Student: What is the target, and where does the binder sit?

Tutor: It is subunit IIA of a PTS sugar transporter from Bacillota. The site combines hydrophobic helix surfaces with neighbouring loops. All structures and binding effects here are computed, not measured.

Student: The target sequence is: MLSDYFTENSVNLDVPANSPEEAIECAGRILVKEHKVAKPYVESMIENYHKLGSYIVIAPNIAMPHAAPGDYVYTPCVSFVRLSSPICFNHPTNDPVRFVFAVGARTGLAHLSMLKDLSKFLMNSENIETLSEIHSNSEFISLLKKGGKENEGD

The starting 64-residue minibinder is: MNRFAFELVFNIAKILVEFYKKTRDPELLKAIEELVEELLDEAGGGISPSEKEEIREELRKIEQ

Computed backbone of the complex, before any changes:
Amino acid sequence: MLSDYFTENSVNLDVPANSPEEAIECAGRILVKEHKVAKPYVESMIENYHKLGSYIVIAPNIAMPHAAPGDYVYTPCVSFVRLSSPICFNHPTNDPVRFVFAVGARTGLAHLSMLKDLSKFLMNSENIETLSEIHSNSEFISLLKKGGKENEGD
Amino acid sequence: MNRFAFELVFNIAKILVEFYKKTRDPELLKAIEELVEELLDEAGGGISPSEKEEIREELRKIEQ
């Protein structure tokens, strides 16, 4: 379940950022503080944005900063940042970005379950609308648990 | 869901392919293909048949 990757410490709402690099750094700093990644991973995410450009903006209003899998990621992880004001990541149609999900894993295989759960959550437009409306980190966790019914069993 | 689902699945697929190219792990490639098909099924009619094939074709090119 997507909620298994988050605690209230994985979330920061209403973050002021004035550039894509600041937004990525804020989301990556959460993962460093949680001891999920080494500090160089954050630098790698910013470099990856510079190389790949706007396709880290994976859907309207949503960026997913990441870097190559490697040993600087200690465990599969994701953080969430809601920006206080949307900013442009230079994507032709998906800008501006308000929601940032930074992700990391040591191997490509370790990403798959997490990215599947995240993708299914994001495909539900009601979840996207609610991300703008929540007021606390615990509300975010609750939304993930409700959105988790998209992972219905059999 | 309009263009949202296509953008999401297409960009997730490209990111996973990027990871495959870094490792060349054949288990990863198979798992990527299975994940992308699962996401295409989840999107249902939100992604047209021709758009689904476009995503599949991009995956096939990078198996090279």

Step one mutates the binder's first helix: glutamate 18 to arginine and lysine 22 to methionine. What happens?

Tutor: Predicted affinity increases, making this the incumbent, the design that further mutations build on. Arg18 keeps target Leu52 and adds Tyr55, perhaps because its long side chain can lie along the ring. Met22 touches target Ala68, as lysine did. Either mutation could contribute.

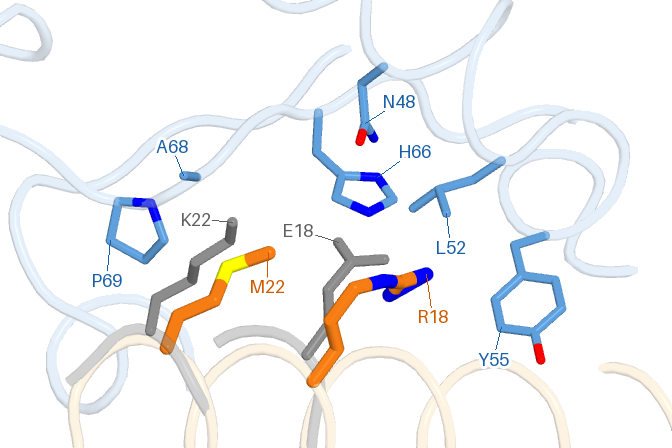
Glutamate 18 to arginine and lysine 22 to methionine near target Leu52, Tyr55 and Ala68, with old side chains gray, new ones orange and target residues blue. Only one of the repeated predictions is pictured each time, with dashes for its possible hydrogen bonds; the discussion ignores those that don't recur across predictions.

Student: And asparagine 11 to leucine with threonine 23 to tyrosine?

Tutor: Computed binding goes down sharply. Leucine still touches target Ile58 but cannot make asparagine's hydrogen bond to its backbone, a likely cost. Tyr23's new contacts with target Ala68 and Pro69 do not rescue the pair.

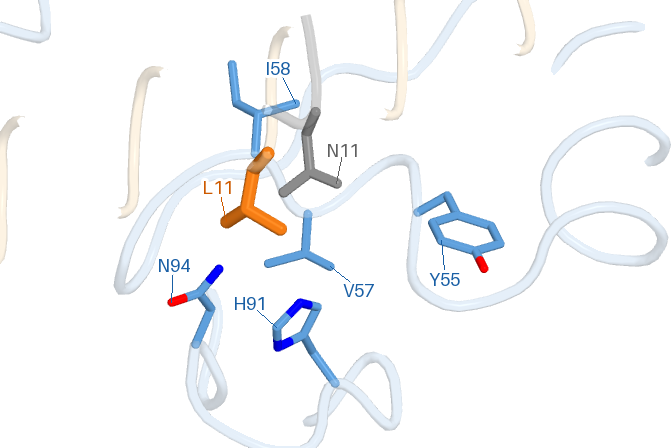
Asparagine 11 to leucine beside target Ile58.

Student: Phenylalanine 4 to leucine, with arginine 18 to glutamate?

Tutor: That ranks worse. Phe4's ring lies among target Ala59, Pro60, Ile62, Leu122 and Ile128; the smaller leucine meets Met123 and Ser125 instead, probably leaving that hydrophobic patch unfilled. Glu18 loses target Tyr55, though it hydrogen-bonds to His66.

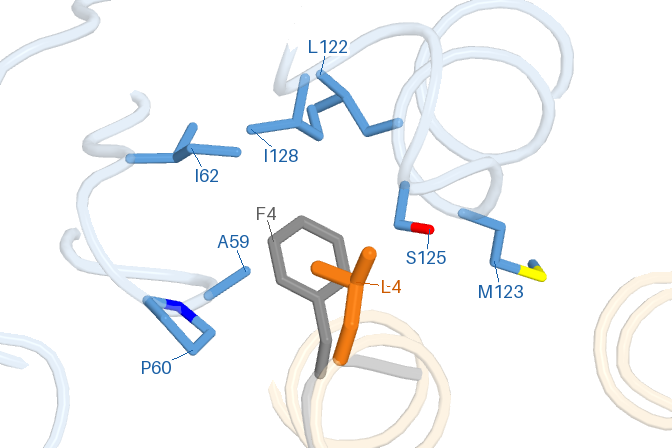
Phenylalanine 4 to leucine near target Pro60, Ile62 and Met123.

Student: What about leucine 8 to glutamate and arginine 18 to lysine?

Tutor: The design is predicted to bind much more weakly. Leu8 contacts target Ile58, Ser119 and Leu122, with a backbone hydrogen bond to Ile58. Glu8 trades these for Ala59 and Met123, and a charge probably suits such greasy surroundings poorly. Lys18 keeps target Tyr55 but loses Leu52.

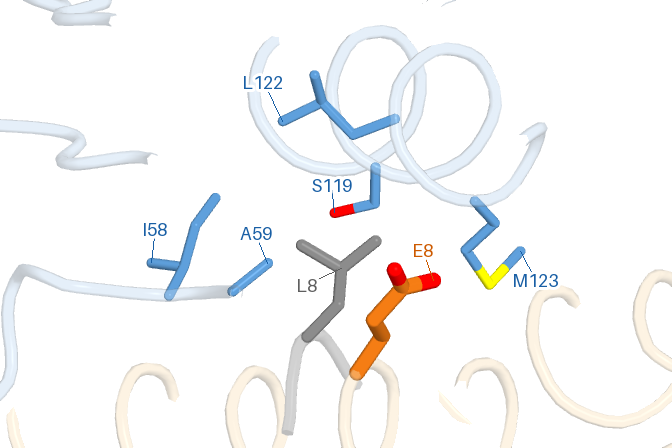
Leucine 8 to glutamate among target Ile58, Leu122 and Met123.

Student: Glutamate 7 to proline, leucine 16 to phenylalanine and phenylalanine 19 to tyrosine?

Tutor: They underperform badly in silico. Pro7 loses the hydrogen bond to target Asn94 and may distort the first helix. That could outweigh Phe16 reaching target Leu115 and Tyr19 hydrogen-bonding to His111.

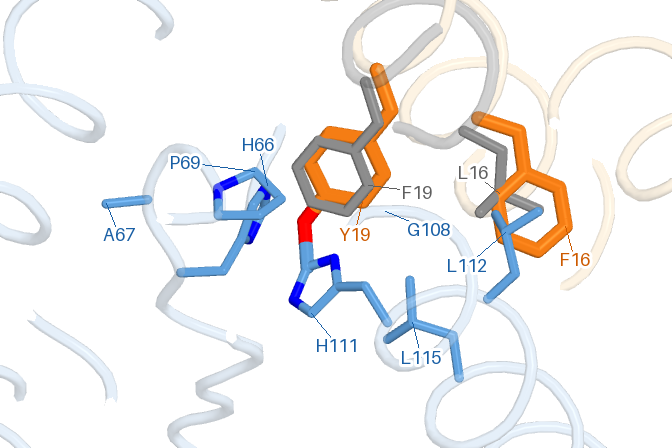
Phenylalanine 19 to tyrosine and leucine 16 to phenylalanine near target His111 and Leu115.

Student: Arginine 3 to phenylalanine, proline 26 to glutamate, isoleucine 32 to threonine and glutamate 42 to lysine?

Tutor: The ranking is about level, so the incumbent stays. Phe3 exchanges hydrogen bonds with target Thr93 and Asn94 for packing against Pro60 and Thr93, possibly an even trade. Lys42 keeps target Lys120 and Met123, while binder positions 26 and 32 make little or no contact.

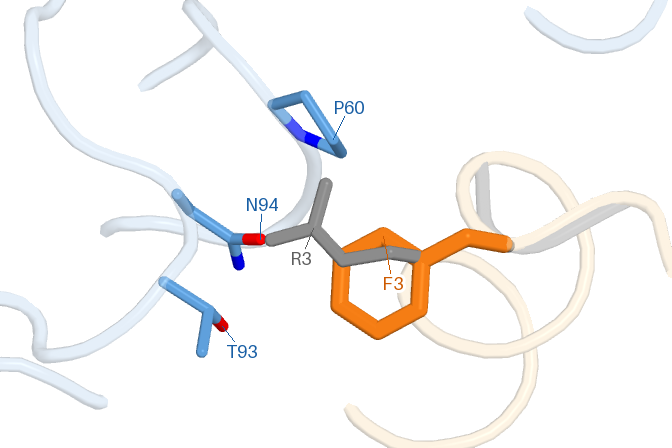
Arginine 3 to phenylalanine beside target Pro60, Thr93 and Asn94.

Student: Phenylalanine 19 to tyrosine, now with glutamate 38 to arginine and leucine 39 to valine?

Tutor: Predicted affinity decreases steeply. On the second helix, Glu38 forms salt bridges with target Lys116 and Lys120; arginine loses both and is presumably repelled. Val39 loses target Ser119, and Tyr19 loses His66 and His111, so the blame may be shared.

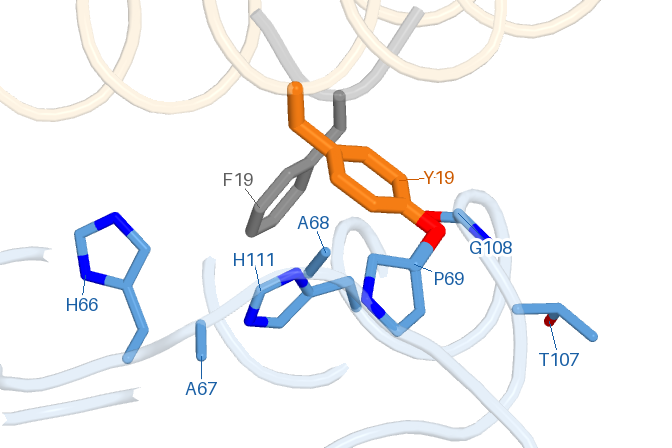
Phenylalanine 19 to tyrosine near target His66, Pro69 and His111.

Student: Alanine 5 to leucine, leucine 35 to valine and isoleucine 47 to leucine?

Tutor: This outperforms the incumbent in silico and replaces it. Leu5 offers target Met123 more hydrophobic surface than alanine. Val35 keeps target Lys116 but loses Leu112, which binder Ile32 now contacts. Leu47 sits in a loop without steady target contact. The contacts do not clearly explain the gain.

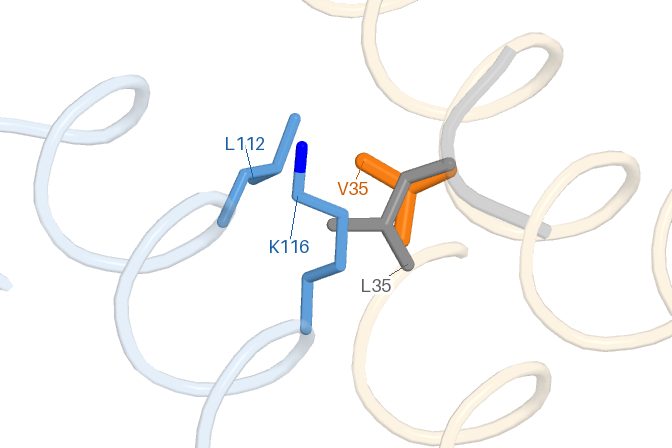
Leucine 35 to valine beside target Leu112 and Lys116.

Student: Leucine 5 to valine, arginine 18 to threonine, glutamate 38 to aspartate and leucine 39 to phenylalanine?

Tutor: Computed binding goes down. Asp38 keeps the charge but loses both salt bridges, suggesting that reach matters too. Val5 only grazes target Met123, and Thr18 hydrogen-bonds to Tyr55 but loses Leu52. Phe39 adds target Lys116 and Lys120, apparently without compensating.

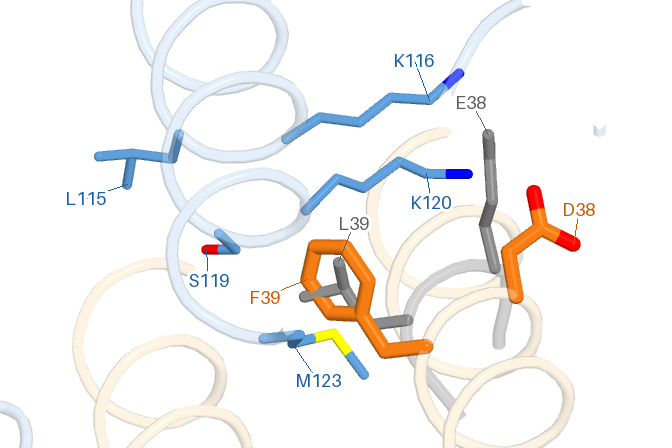
Leucine 39 to phenylalanine and glutamate 38 to aspartate near target Lys116 and Lys120.

Student: Alanine 31 to arginine and glutamate 42 to arginine?

Tutor: Predicted affinity is essentially unchanged. Arg31 covers target Leu109 and Leu112 more than alanine does. Arg42 hydrogen-bonds to target Asn151 but brings positive charge near Lys120, so the effects may cancel.

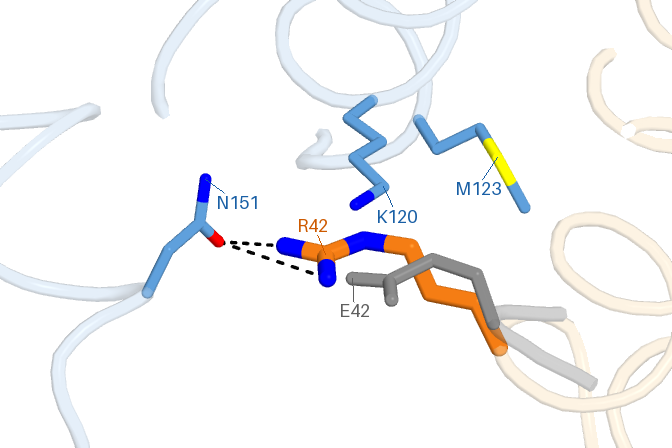
Glutamate 42 to arginine near target Lys120, Met123 and Asn151.

Student: What if alanine 31 to arginine comes with leucine 5 to aspartate?

Tutor: It ranks about the same. Arg31 makes those leucine contacts again, and Asp5 still touches target Met123. Binder position 5 therefore seems not to require a hydrophobic side chain.

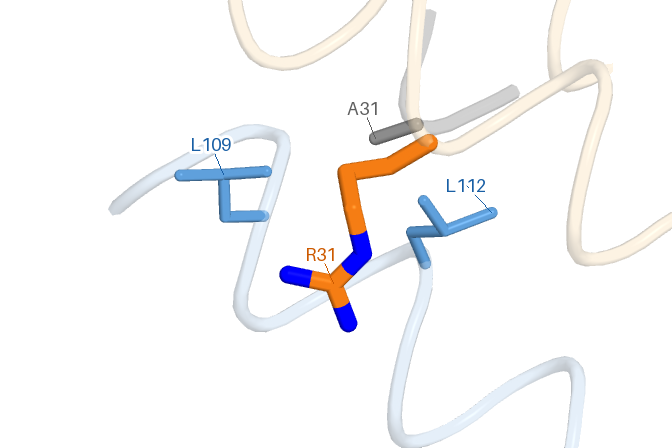
Alanine 31 to arginine beside target Leu109 and Leu112.

Student: Methionine 1 to histidine, arginine 3 to phenylalanine, arginine 24 to glycine and glutamate 42 to lysine?

Tutor: Computed binding holds steady. His1 loses target Ser125, Phe3 again swaps hydrogen bonds for packing, and Lys42 adds target Lys120. Binder position 24 has no steady contact either way. These positions appear tolerant.

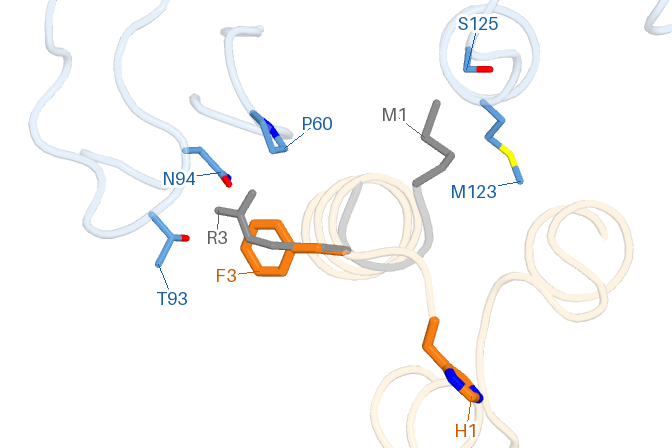
Arginine 3 to phenylalanine and methionine 1 to histidine near target Pro60, Thr93 and Ser125.

Student: Lysine 14 to glutamate and isoleucine 15 to proline?

Tutor: That ranks far worse. Both positions lose their packing and backbone hydrogen bonds with target Tyr55, and position 15 also loses target His66. Proline has no amide hydrogen and probably bends the helix, which would explain why binder Glu7 and Leu8 lose contacts too.

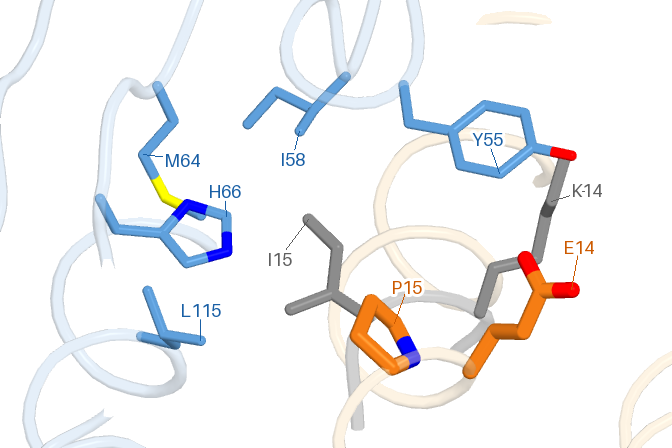
Isoleucine 15 to proline and lysine 14 to glutamate near target Tyr55 and His66.

Student: Phenylalanine 19 to alanine, isoleucine 32 to threonine, leucine 40 to isoleucine and glutamate 57 to alanine?

Tutor: This is predicted to bind more tightly and becomes the incumbent. Ala19 loses target His66 and only brushes His111, while Thr32 eases away from Leu112. Binder positions 40 and 57 have no steady target contact. However, binder Ile12, Leu16 and Leu39 gain target Ile58, Leu115 and Met123, respectively. Removing the ring may let the helices settle better, though no mutation is isolated.

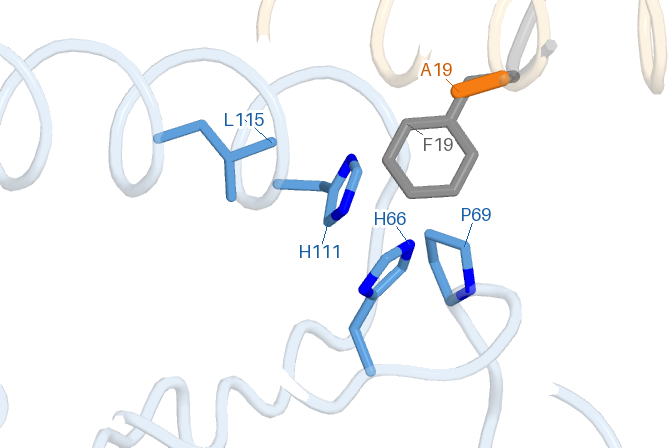
Phenylalanine 19 to alanine near target His66 and His111.

Student: Leucine 5 to phenylalanine, glutamate 7 to tyrosine, lysine 14 to arginine and alanine 31 to leucine?

Tutor: Predicted affinity hardly moves. Tyr7 hydrogen-bonds to target Thr93 instead of Asn94, while binder Arg3 loses hydrogen bonds to that loop. Phe5 keeps target Met123, Arg14 keeps Tyr55 without the backbone bond, and Leu31 remains marginal. These look like even exchanges.

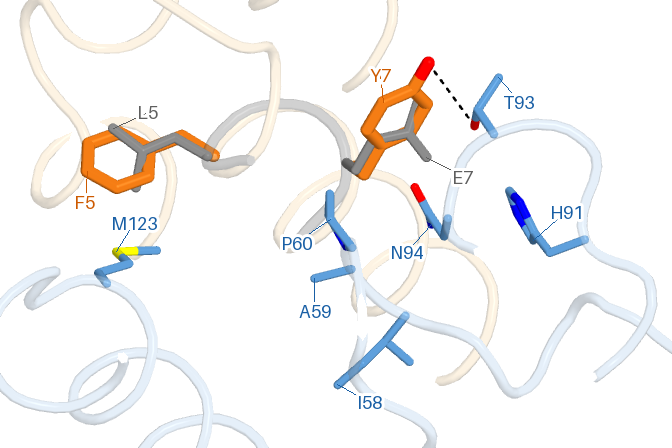
Glutamate 7 to tyrosine and leucine 5 to phenylalanine near target Thr93, Asn94 and Met123.

Student: Leucine 8 to isoleucine, arginine 18 to glutamate, alanine 19 to phenylalanine and glutamate 27 to glutamine?

Tutor: The combination underperforms in silico. Ile8 loses target Ser119 and the backbone bond to Ile58, perhaps because its branching fits less well. Glu18 loses target Leu52, and Gln27 loses a faint touch on Leu109. Phe19 gains broad contact around target His66 and His111, but binder Ile12 loses Ile58 and Leu115, consistent with the ring hindering packing nearby.

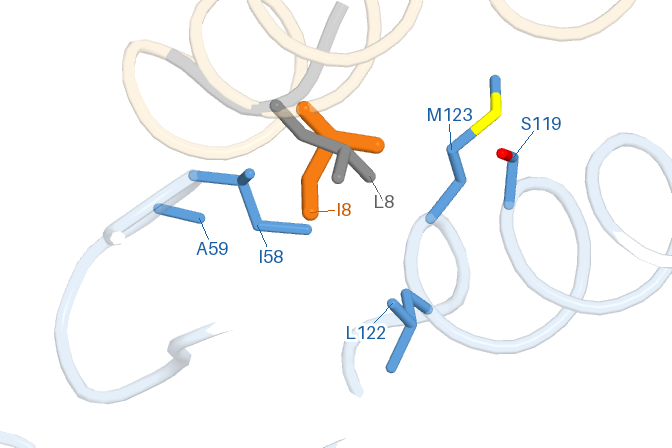
Leucine 8 to isoleucine among target Ile58, Ser119 and Leu122.

Student: Arginine 3 to tyrosine, glutamate 33 to valine and glutamate 42 to arginine?

Tutor: The design ranks alongside the incumbent. Tyr3 preserves hydrogen bonds to target Thr93 and Asn94, and Val33 makes no steady contact. Arg42 adds packing with target Lys120, perhaps offset by their like charges.

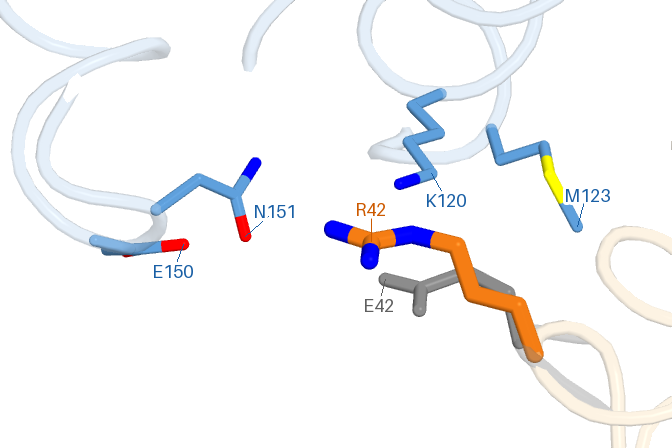
Glutamate 42 to arginine beside target Lys120 and Met123.

Student: Methionine 1 to histidine, lysine 30 to arginine and glutamate 42 to arginine?

Tutor: Computed binding stays about the same. Binder positions 1 and 30 make no steady contact. Arg42 hydrogen-bonds to target Asn151, while binder Glu38 loses its bridge to Lys116, another possible trade.

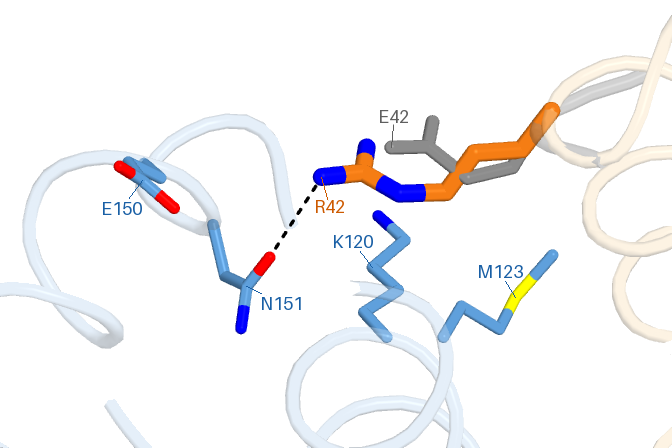
Glutamate 42 to arginine near target Lys120 and Asn151.

Student: Which design is best overall?

Tutor: The one from step fourteen, which also carries the mutations of steps one and eight. It ranks far better than the start, with a confidently predicted interface.

Its sequence is: MNRFLFELVFNIAKILVRAYKMTRDPELLKATEEVVEELIDEAGGGLSPSEKEEIRAELRKIEQ

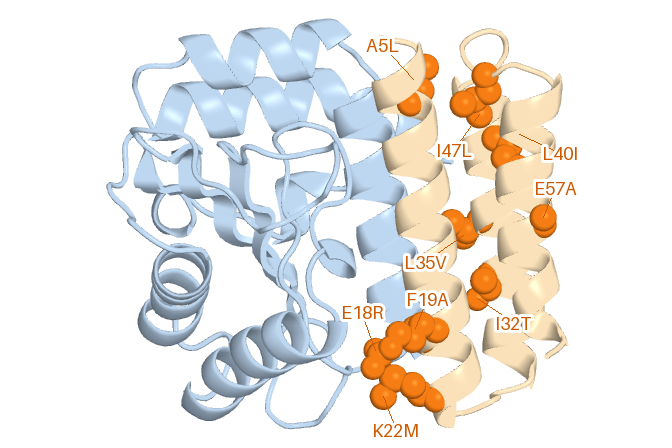
The final complex, target pale blue and binder pale orange, with side chains that differ from the start as orange spheres.

Student: So what does this target want from a binder?

Tutor: The predictions favor an unbroken first helix with a hydrophobic face: Phe4 by target Pro60 and Ile62, Leu8 by Ile58 and Leu122, and Ile12, Ile15 and Leu16 extending that surface. They favor Asn11 hydrogen-bonding to the target's Ile58 backbone, Arg18 spanning target Leu52 and Tyr55, and possibly a small residue at binder position 19. On the second helix, Glu38 supplies the charge and length to reach target Lys116 and Lys120, with Leu39 against Ser119 and Met123. Binder positions 3, 5, 31 and 42 tolerate variety.

Since the mutations come in groups, these preferences are inferences. They argue against proline within the first helix, charge at position 8, losing the polar side chain at 11, and shortening or reversing the charge of Glu38.